Target, a DUF7344 domain-containing protein from Halegenticoccus: MAAENSELSGRDEVNDVSELLSNPRRQYVVEALDASDGDSVELAALVDDVRELEAADSGGVTDDRTAVALELHHVHLPKLADIGVATYDADRKRVTPDRTRVADLLRAAKEAYRLLSSDA
Starting binder, a nanobody: QVQLQESGGGLVQAGGSLRLSCAASGTISSTNPMGWYRQAPGKEREFVATITGEGSPVYADSVKGRFTISRDNAKNTVYLQMNSLKPEDTAVYYCAVSKDDDYDFVYWGQGTQVTVSS

This is the structural model for those sequences.
Amino acid sequence: MAAENSELSGRDEVNDVSELLSNPRRQYVVEALDASDGDSVELAALVDDVRELEAADSGGVTDDRTAVALELHHVHLPKLADIGVATYDADRKRVTPDRTRVADLLRAAKEAYRLLSSDA
Amino acid sequence: QVQLQESGGGLVQAGGSLRLSCAASGTISSTNPMGWYRQAPGKEREFVATITGEGSPVYADSVKGRFTISRDNAKNTVYLQMNSLKPEDTAVYYCAVSKDDDYDFVYWGQGTQVTVSS
């Protein structure tokens, strides 16, 4: 019982962090959700926030806004919803983050990145 | 107002390839995103791939690396090259076009059957 519950919980958390770390744009989505205010976020605003974060890290280079929006809408937001980090109303184009889960996932991902970047 | 004609479906053995085409006619812009969706019996329609008017593609994880979406704006036609087909790719494939230059896909074709046998 305890070992089975622990294994399933641990495997789910490892899968969630792995999914986040495997795609830089998805990481920016979670970062933008963590920084947002209110009960929900419009997809259009989230797209602009993600593009701004990407531009800051790439020296001003950004992808086309429509391409970013399509990727968030079809790939990243559904994935985040699948792992319970947010709810995505695709018809209304609104994202409702679980603020605790978002913060926890982002913290875990930052810790993993810090450990991996411990050398020169 | 917008008519979508899919073609290229059929029966193919696992590991094989198919190329789907969808010609759009009517009042659409070359900037409208176009895409492919699929629906297996008893399942909800699922996203396969989209492409912007500028040619930037997005793929579902399940098809990335195997499928390639492309478009010919002069013909208002979108293509889906499907390689390394698997039985789970069996579905009716629908072409879709957005109303505007964003992600609201409101125009849909009648679909073309793709069947992948093991």

The binding effects described here come from structure-based prediction; neither they nor the structures were measured in a laboratory. Binder residues are numbered sequentially along the chain shown, not by an antibody scheme.

The binder sat on a mostly helical surface of the target. Its center was greasy, built from the target's Leu43, Ala67, Ala69 and Leu70. Around this lay polar and charged residues: Thr66, Glu71, His73 and His74 on helices, Asp64 in a loop and Lys93 on a strand.

In the starting model, the binder's Pro33 (CDR1), Thr50 and Val58 (CDR2) and Phe105 (CDR3) all rested against target Leu70. Val58 also touched Glu71, and Thr52 (CDR2) covered Thr66 and Ala67. Tyr103 (CDR3) lay across Leu43, Ala69 and Lys93, while its neighbor Asp104 formed a salt bridge with Lys93. The backbone of Asp101 (CDR3) hydrogen-bonded to Thr66. From the framework, Tyr37 hydrogen-bonded to His74 and packed against it, beside Phe47. Two acidic binder residues lay near target acids: Glu54 by Asp64, and Asp61 by Glu19.

**Mutant 1: P33V and F105D**

The first mutant carried two substitutions, P33V in CDR1 and F105D in CDR3. Both old side chains, a proline and an aromatic ring, had packed against target Leu70. Swapping them in gave a binder predicted to bind about as well as the parent, which stayed unchanged. Val33 kept the contact with Leu70, but Asp105 made no steady contact. Elsewhere, binder Asp102 gained a salt bridge with Lys93, which may have offset the lost aromatic packing.

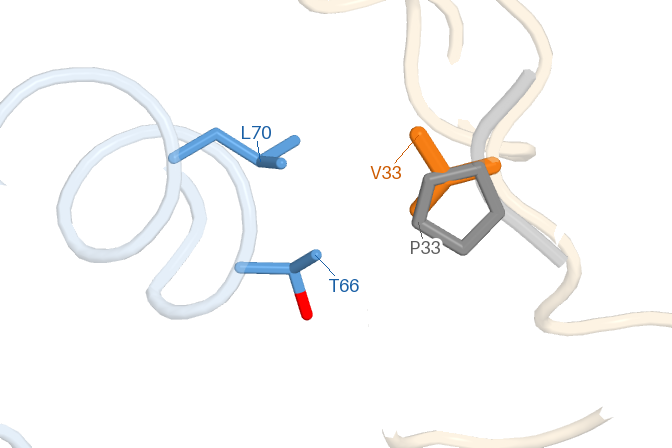
Close-up of P33V near target residues Thr66 and Leu70, with the old side chain gray, the new one orange and the target blue. Here and below, any dashes link polar atoms that lie close in one sampled model; only those that persist from model to model count as bonds in the text.

**Mutant 2: D102S**

This single substitution, D102S, replaced a charged CDR3 side chain with a small, neutral one. In the parent, Asp102 had no steady contact with the target. The predicted grip of the D102S variant neither tightened nor loosened appreciably, and the parent was kept. Ser102 made no steady contact either, so a near-neutral result was unsurprising.

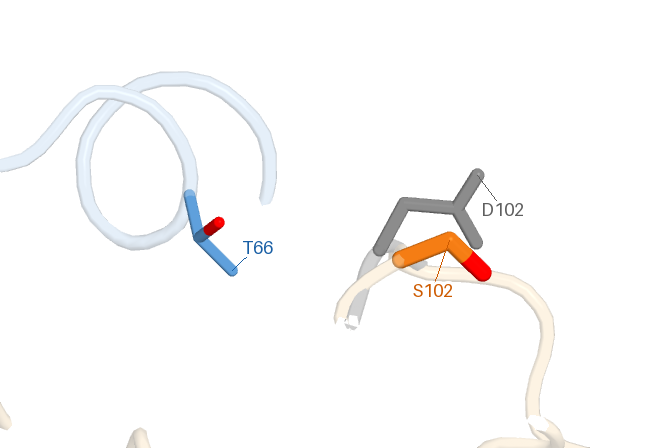
Close-up of D102S near target residue Thr66.

**Mutant 3: E54D and D101F**

E54D shortened an acidic CDR2 side chain that lay near Asp64, an uncomfortable pairing of like charges. D101F put an aromatic ring in CDR3 where the parent's backbone hydrogen-bonded to Thr66. The binder bearing both was predicted to engage the target less tightly than the parent did, and it was set aside. Asp54 remained close to Asp64, and the backbone bond from position 101 survived. The listed contacts therefore do not explain the loss.

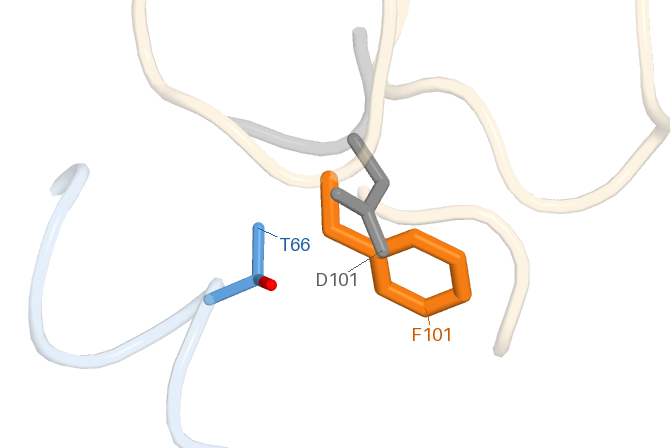
Close-up of D101F near target residue Thr66.

**Mutant 4: T50K and D101L**

T50K placed a long, positively charged side chain in CDR2, where Thr50 had packed on Leu70. D101L replaced the residue whose backbone bonded to Thr66. With both swapped in, the result was a weaker binder by prediction, and the parent stood. Lys50 packed on Leu70 and His74 and hydrogen-bonded to His74. Val58 reached Ala67, and Asp61 formed a salt bridge with target Arg26. Against these gains, Leu101 only grazed Thr66, Phe105 left Leu70, and Asp104 came near the like-charged Asp91. A likely reason is that the new polar contacts did not repay the lost greasy packing.

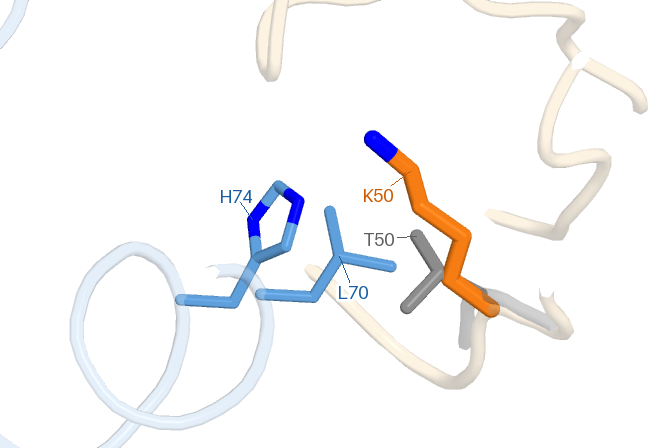
Close-up of T50K near target residues Leu70 and His74.

**Mutant 5: G55R and Y103P**

G55R added a large positive side chain at a CDR2 position with no steady contact. Y103P removed the CDR3 tyrosine that packed on Leu43, Ala69 and Lys93. The predicted grip of this variant loosened greatly, and the parent was retained. No trustworthy placement emerged for the mutant, so its contacts cannot be read. Losing the broad aromatic ring of Tyr103 may have contributed, though the pair does not separate that from the effect of Arg55.

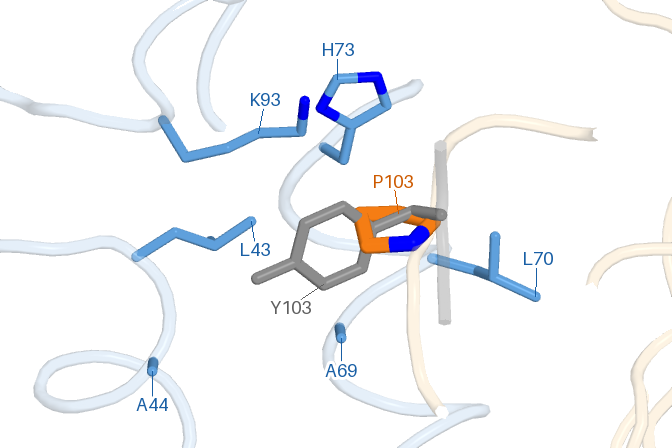
Close-up of Y103P near target residues Leu43, Ala44, Ala69, Leu70, His73 and Lys93.

**Mutant 6: T50W and T52V**

Both substitutions fell in CDR2. T50W put a very large aromatic side chain where Thr50 had met Leu70, and T52V replaced a threonine packed on Thr66 and Ala67 with a greasy residue of similar size. The binder bearing them was predicted to engage the target far less tightly than the parent, which was not replaced. The model reached no dependable arrangement. Tryptophan's bulk was the likelier difficulty, but this pair cannot settle the matter.

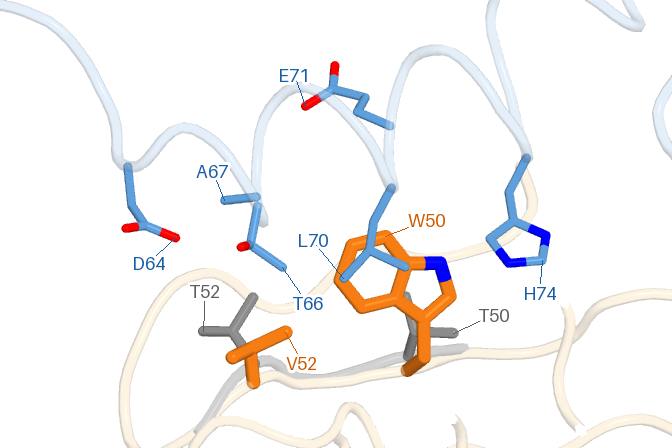
Close-up of T50W and T52V, laid onto the parent's pose, near target residues Asp64, Thr66, Ala67, Leu70, Glu71 and His74.

**Mutant 7: T50D and D102E**

T50D introduced a negative charge at the CDR2 position resting on Leu70. D102E lengthened an acidic CDR3 side chain that had lacked steady contact. Swapping in the pair produced a weaker binder by prediction, so the parent carried on. Asp50 still packed on Leu70 and gained a hydrogen bond to His74, while Glu102 formed a salt bridge with target Arg65. Those additions evidently did not suffice in the model, perhaps because a charge at position 50 sits poorly against greasy Leu70.

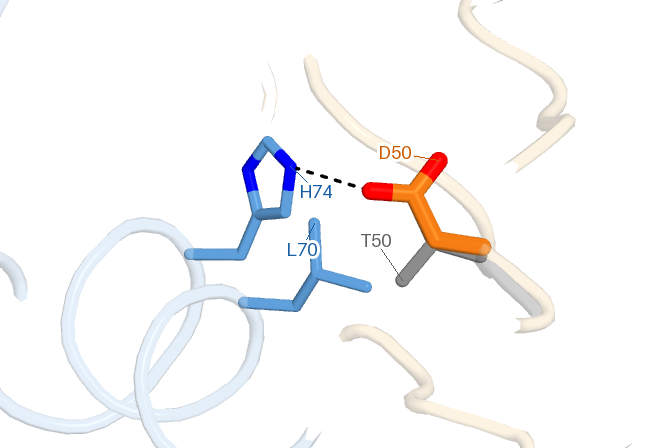
Close-up of T50D near target residues Leu70 and His74.

**Mutant 8: T50P and Y59G**

T50P replaced the threonine on Leu70 with proline. Y59G removed the whole side chain of a CDR2 tyrosine that had only skimmed target Val75. The grip of this variant loosened greatly in the prediction, and the parent remained in place. The pose could not be trusted, so no contacts explain the result. Loss of Tyr59's aromatic bulk is one possible factor, inseparable here from the change at position 50.

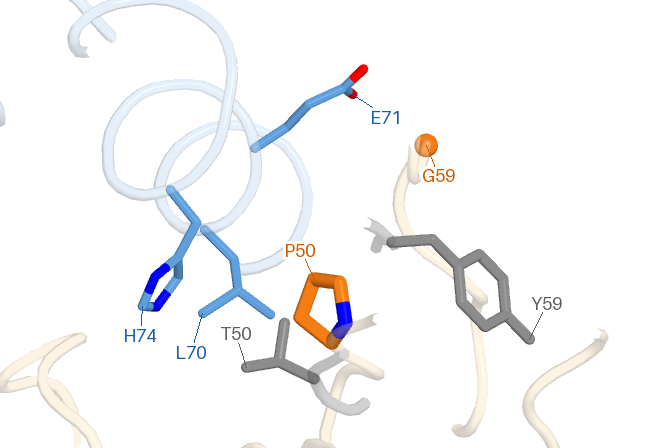
Close-up of T50P and Y59G near target residues Leu70, Glu71 and His74.

**Mutant 9: V58H**

Here a single substitution, V58H, exchanged a compact, greasy CDR2 side chain for a larger, polar one. Val58 had packed on Leu70 and Glu71. The binder bearing V58H was predicted to engage the target far less tightly than the parent did, and it was dropped. On paper His58 made more of the site: it packed on Ala67, Leu70 and Glu71, and its side chain hydrogen-bonded to the backbone of Ala67. The likely cost was placing a polar ring among greasy neighbors, a reminder that added contacts need not mean better predicted binding.

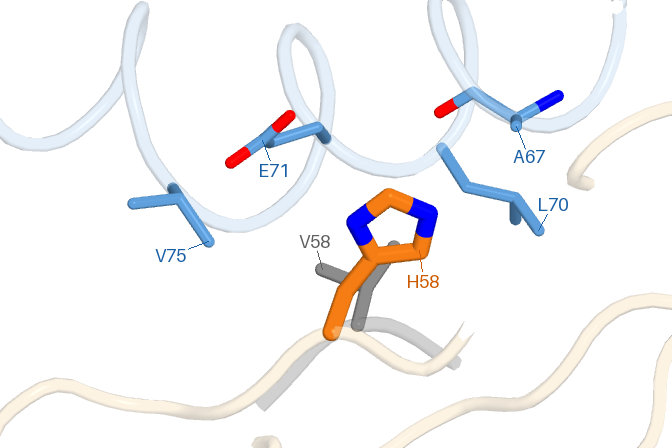
Close-up of V58H near target residues Ala67, Leu70, Glu71 and Val75.

**Mutant 10: P33S and T50V**

P33S put a small polar residue in CDR1, and T50V put a compact greasy one in CDR2. Both old residues had packed on Leu70. Swapping them in yielded a stronger binder by prediction, and this mutant became the new parent. Val50 kept its place on Leu70, while Ser33 touched Thr66 and Leu70 only lightly. Elsewhere in CDR2, Thr52 and Glu54 now packed on Asp64, and Ser56 hydrogen-bonded to it. This new hold on Asp64 may have supplied the gain, although the two substitutions cannot be credited separately.

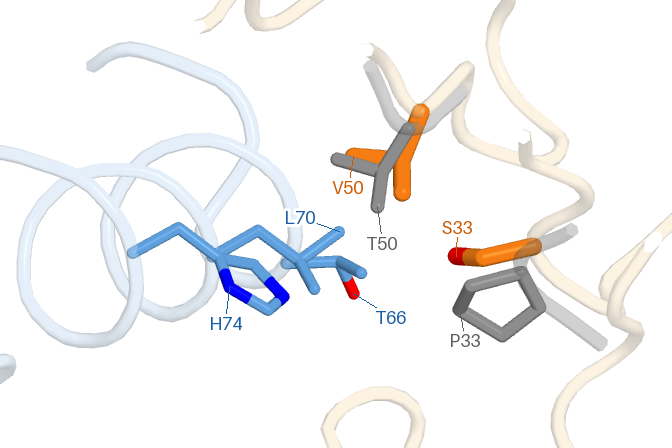
Close-up of P33S and T50V near target residues Thr66, Leu70 and His74.

**Mutant 11: V50E and D104E**

V50E set a negative charge where the parent's valine packed on Leu70. D104E lengthened the CDR3 acid paired with Lys93. The predicted grip of the variant loosened greatly, and the parent was kept. Glu50 still packed on Leu70 and hydrogen-bonded to His74, and Glu104 preserved the salt bridge. However, the contacts of Thr52, Glu54 and Ser56 with Asp64 all disappeared. Added negative charge near this acidic edge of the target was a plausible cause.

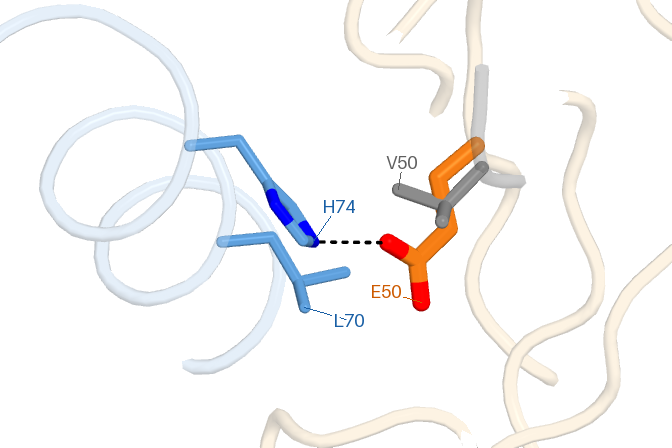
Close-up of V50E near target residues Leu70 and His74.

**Mutant 12: Y103V**

This lone substitution, Y103V, traded the CDR3 tyrosine packed on Leu43, Ala69 and Lys93 for a much smaller greasy residue. The binder bearing Y103V was predicted to engage the target more tightly than the parent did, and it became the new parent. Val103 kept all three neighbors and added Leu70 and His73, while its backbone hydrogen-bonded to His74. Phe105 also came to pack on His74. A compact, greasy side chain probably suited the surface formed by Leu43, Ala69 and Leu70.

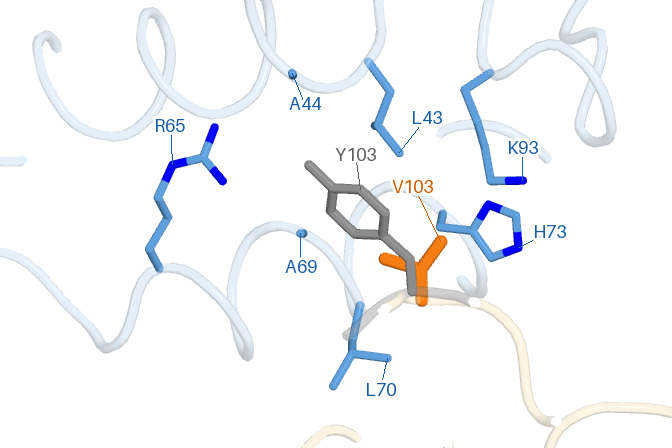
Close-up of Y103V near target residues Leu43, Ala44, Arg65, Ala69, Leu70, His73 and Lys93.

**Mutant 13: V58N and V103H**

V58N made a greasy CDR2 position polar; in the parent, Val58 packed on Ala67 and Glu71. V103H replaced the newly installed valine, with its contacts to Leu43, Ala69, Leu70, His73 and Lys93 and its backbone bond to His74. With both swapped in, the binder was predicted to be far weaker, and the parent held its place. The model offered no reliable pose. Two polar side chains in greasy surroundings are a reasonable suspicion, with the blame undivided.

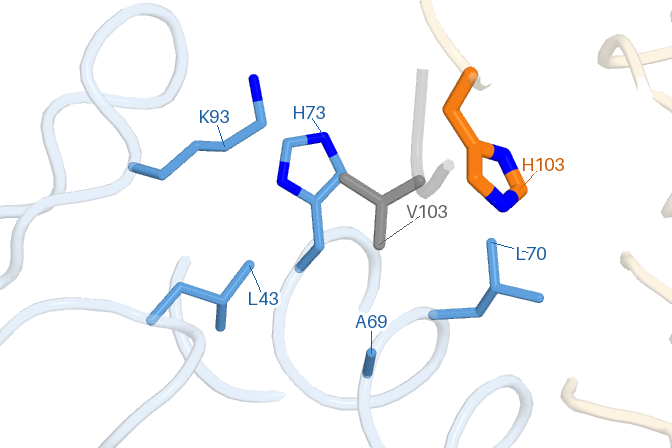
Close-up of V103H, laid onto the parent's pose, near target residues Leu43, Ala69, Leu70, His73 and Lys93.

**Mutant 14: V50T and S56N**

V50T restored the original threonine where valine packed on Leu70. S56N enlarged a CDR2 serine that hydrogen-bonded to Asp64 and packed against it. The variant's grip was predicted to loosen, and the parent was retained. Thr50 touched Leu70 and His74 only lightly. Asn56 moved to Ala67, and the contacts of Thr52 and Glu54 with Asp64 vanished. Losing that polar anchor probably mattered.

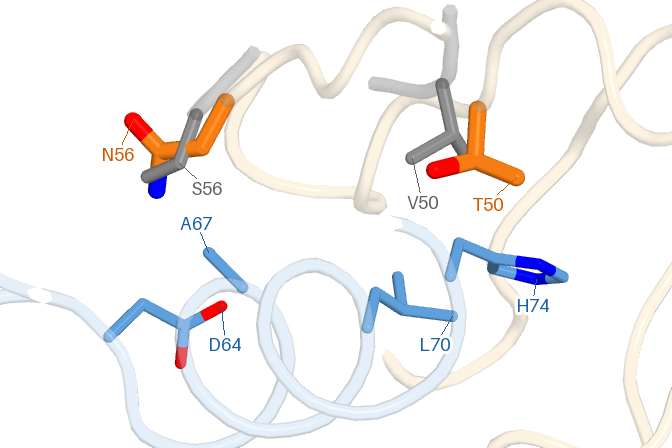
Close-up of S56N and V50T near target residues Asp64, Ala67, Leu70 and His74.

**Mutant 15: V50T and E54G**

V50T appeared again, replacing the valine on Leu70, now with E54G. In the parent, Glu54 packed on Asp64 despite their like charges. The binder bearing both was predicted to engage the target less tightly than the parent did, and it went no further. Thr50 grazed Leu70, and Gly54 touched nothing steadily. Thr52 and Ser56 lost their contacts with Asp64, and Val103 lost its backbone bond to His74. Removing the charge clash thus brought no predicted benefit, possibly because glycine had no side chain to pack.

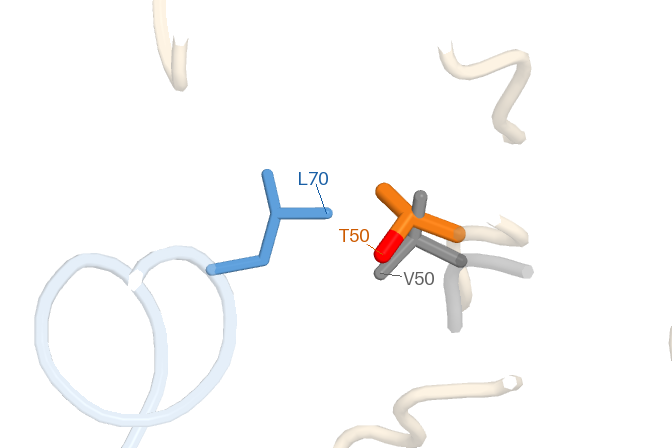
Close-up of V50T near target residue Leu70.

**Mutant 16: S33M and V58N**

S33M put a long, greasy side chain in CDR1, where Ser33 had lightly touched Thr66 and Leu70. V58N again made position 58 polar, replacing the valine on Ala67 and Glu71. Swapping in this pair gave a far weaker binder by prediction, and the parent stayed. No dependable pose was obtained. Asparagine's polarity at a greasy position may have hurt, but the bulk of Met33 could have done so too.

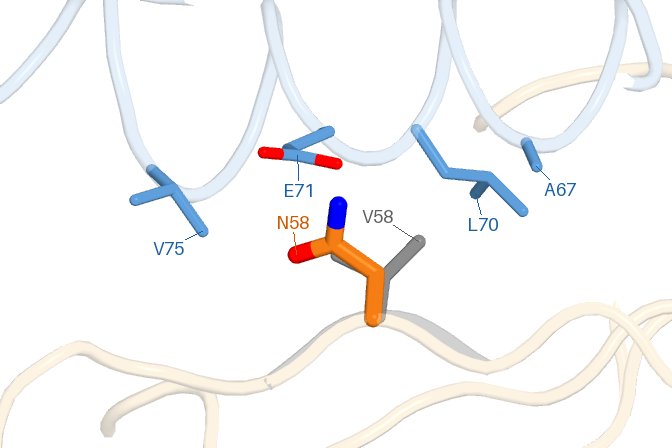
Close-up of V58N, laid onto the parent's pose, near target residues Ala67, Leu70, Glu71 and Val75.

**Mutant 17: V50F and S56P**

V50F enlarged the greasy residue on Leu70. S56P replaced the serine that hydrogen-bonded to Asp64 and packed on it. The predicted grip of the variant loosened greatly, and the parent was unchanged. Phe50 packed on Leu70 and Glu71, and Pro56 shifted to Asp63. Tyr37 no longer packed on His74, and Thr52 lost both its packing and its hydrogen bond with Asp64. The phenyl ring was probably too bulky for its place, while proline could not replace serine's polar side chain.

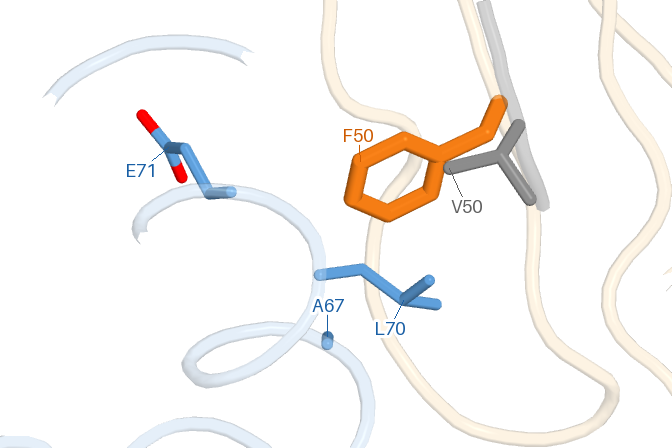
Close-up of V50F near target residues Ala67, Leu70 and Glu71.

**Mutant 18: V50T and D102S**

V50T returned once more, replacing the valine on Leu70, this time with D102S. Asp102 had made slight contact with Leu70 in the parent. The binder bearing both was predicted to engage the target more tightly than the parent did, and it became the new parent. Yet its contacts thinned: Thr50 only skimmed Leu70 and His74, and Ser102 only skimmed Leu70. Phe47 lost Val75, Phe105 lost His74, and Val103 lost its backbone bond to His74. The contacts do not account for the gain; removing a charge beside greasy Leu70 may have helped.

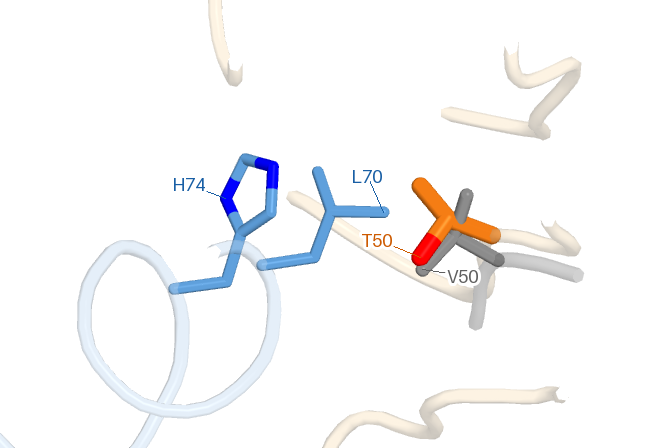
Close-up of V50T near target residues Leu70 and His74.

**Mutant 19: S33D and S102G**

S33D gave CDR1 a negative charge where Ser33 had lightly touched Thr66 and Leu70. S102G removed the small CDR3 side chain that brushed Leu70. With both swapped in, the binder was predicted to be far weaker, and the parent was kept. Asp33 packed on Leu70, and Gly102 lightly touched Thr66 and Leu70, but Thr52, Glu54 and Ser56 lost contacts with Asp64. A new acid close to this acidic edge was a likely source of trouble.

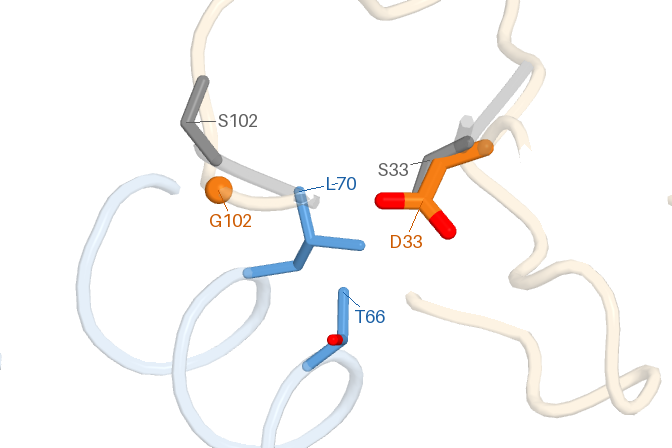
Close-up of S33D and S102G near target residues Thr66 and Leu70.

**The best design and what the target wants**

The best design overall was the mutant that paired V50T with D102S. Relative to the start it carried P33S, D102S and Y103V, position 50 having returned to threonine. Its predicted binding was far stronger than that of the starting design.

Final binder: QVQLQESGGGLVQAGGSLRLSCAASGTISSTNSMGWYRQAPGKEREFVATITGEGSPVYADSVKGRFTISRDNAKNTVYLQMNSLKPEDTAVYYCAVSKDDSVDFVYWGQGTQVTVSS

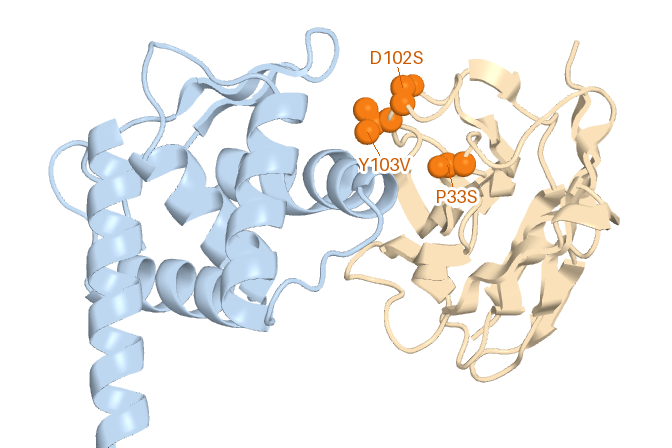
The whole final complex, with the target pale blue, the binder pale orange and the side chains that differ from the start shown as orange spheres.

The predictions favor a compact, greasy side chain at binder position 103, against Leu43, Ala69 and Leu70. Valine surpassed tyrosine there on its own; proline and histidine appeared only in pairs that fared far worse. Position 58 also favors valine. Histidine alone was predicted to be far worse, as were both pairs containing asparagine.

Position 50, facing Leu70, favors something small and uncharged. Threonine and valine both occurred in leading designs, while pairs bringing lysine, aspartate, glutamate, proline, phenylalanine or tryptophan all lost ground. Serine served well at position 33, whereas aspartate and methionine came with large predicted losses, again in pairs. At position 102, serine was neutral alone and part of the best design.

Asp64 favors a polar CDR2 edge: Thr52 and Ser56 hydrogen-bonded to it in the final model, and Glu54 packed on it despite the like charge. Mutants that lost much of this hold were predicted to be weaker. Asp104 suits Lys93 through its salt bridge, though keeping that bridge with glutamate did not rescue its pair. Tyr37 and Phe47 cover His74, but neither was varied. Phe105 packs on Leu70, yet its loss alongside P33V cost little, so its importance remains uncertain.

Overall, the predictions favor small, well-matched side chains over the greasy center and polar ones beside Asp64. They advise against bulk or charge at position 50, polar residues at position 58, and judging a substitution by its added contacts alone.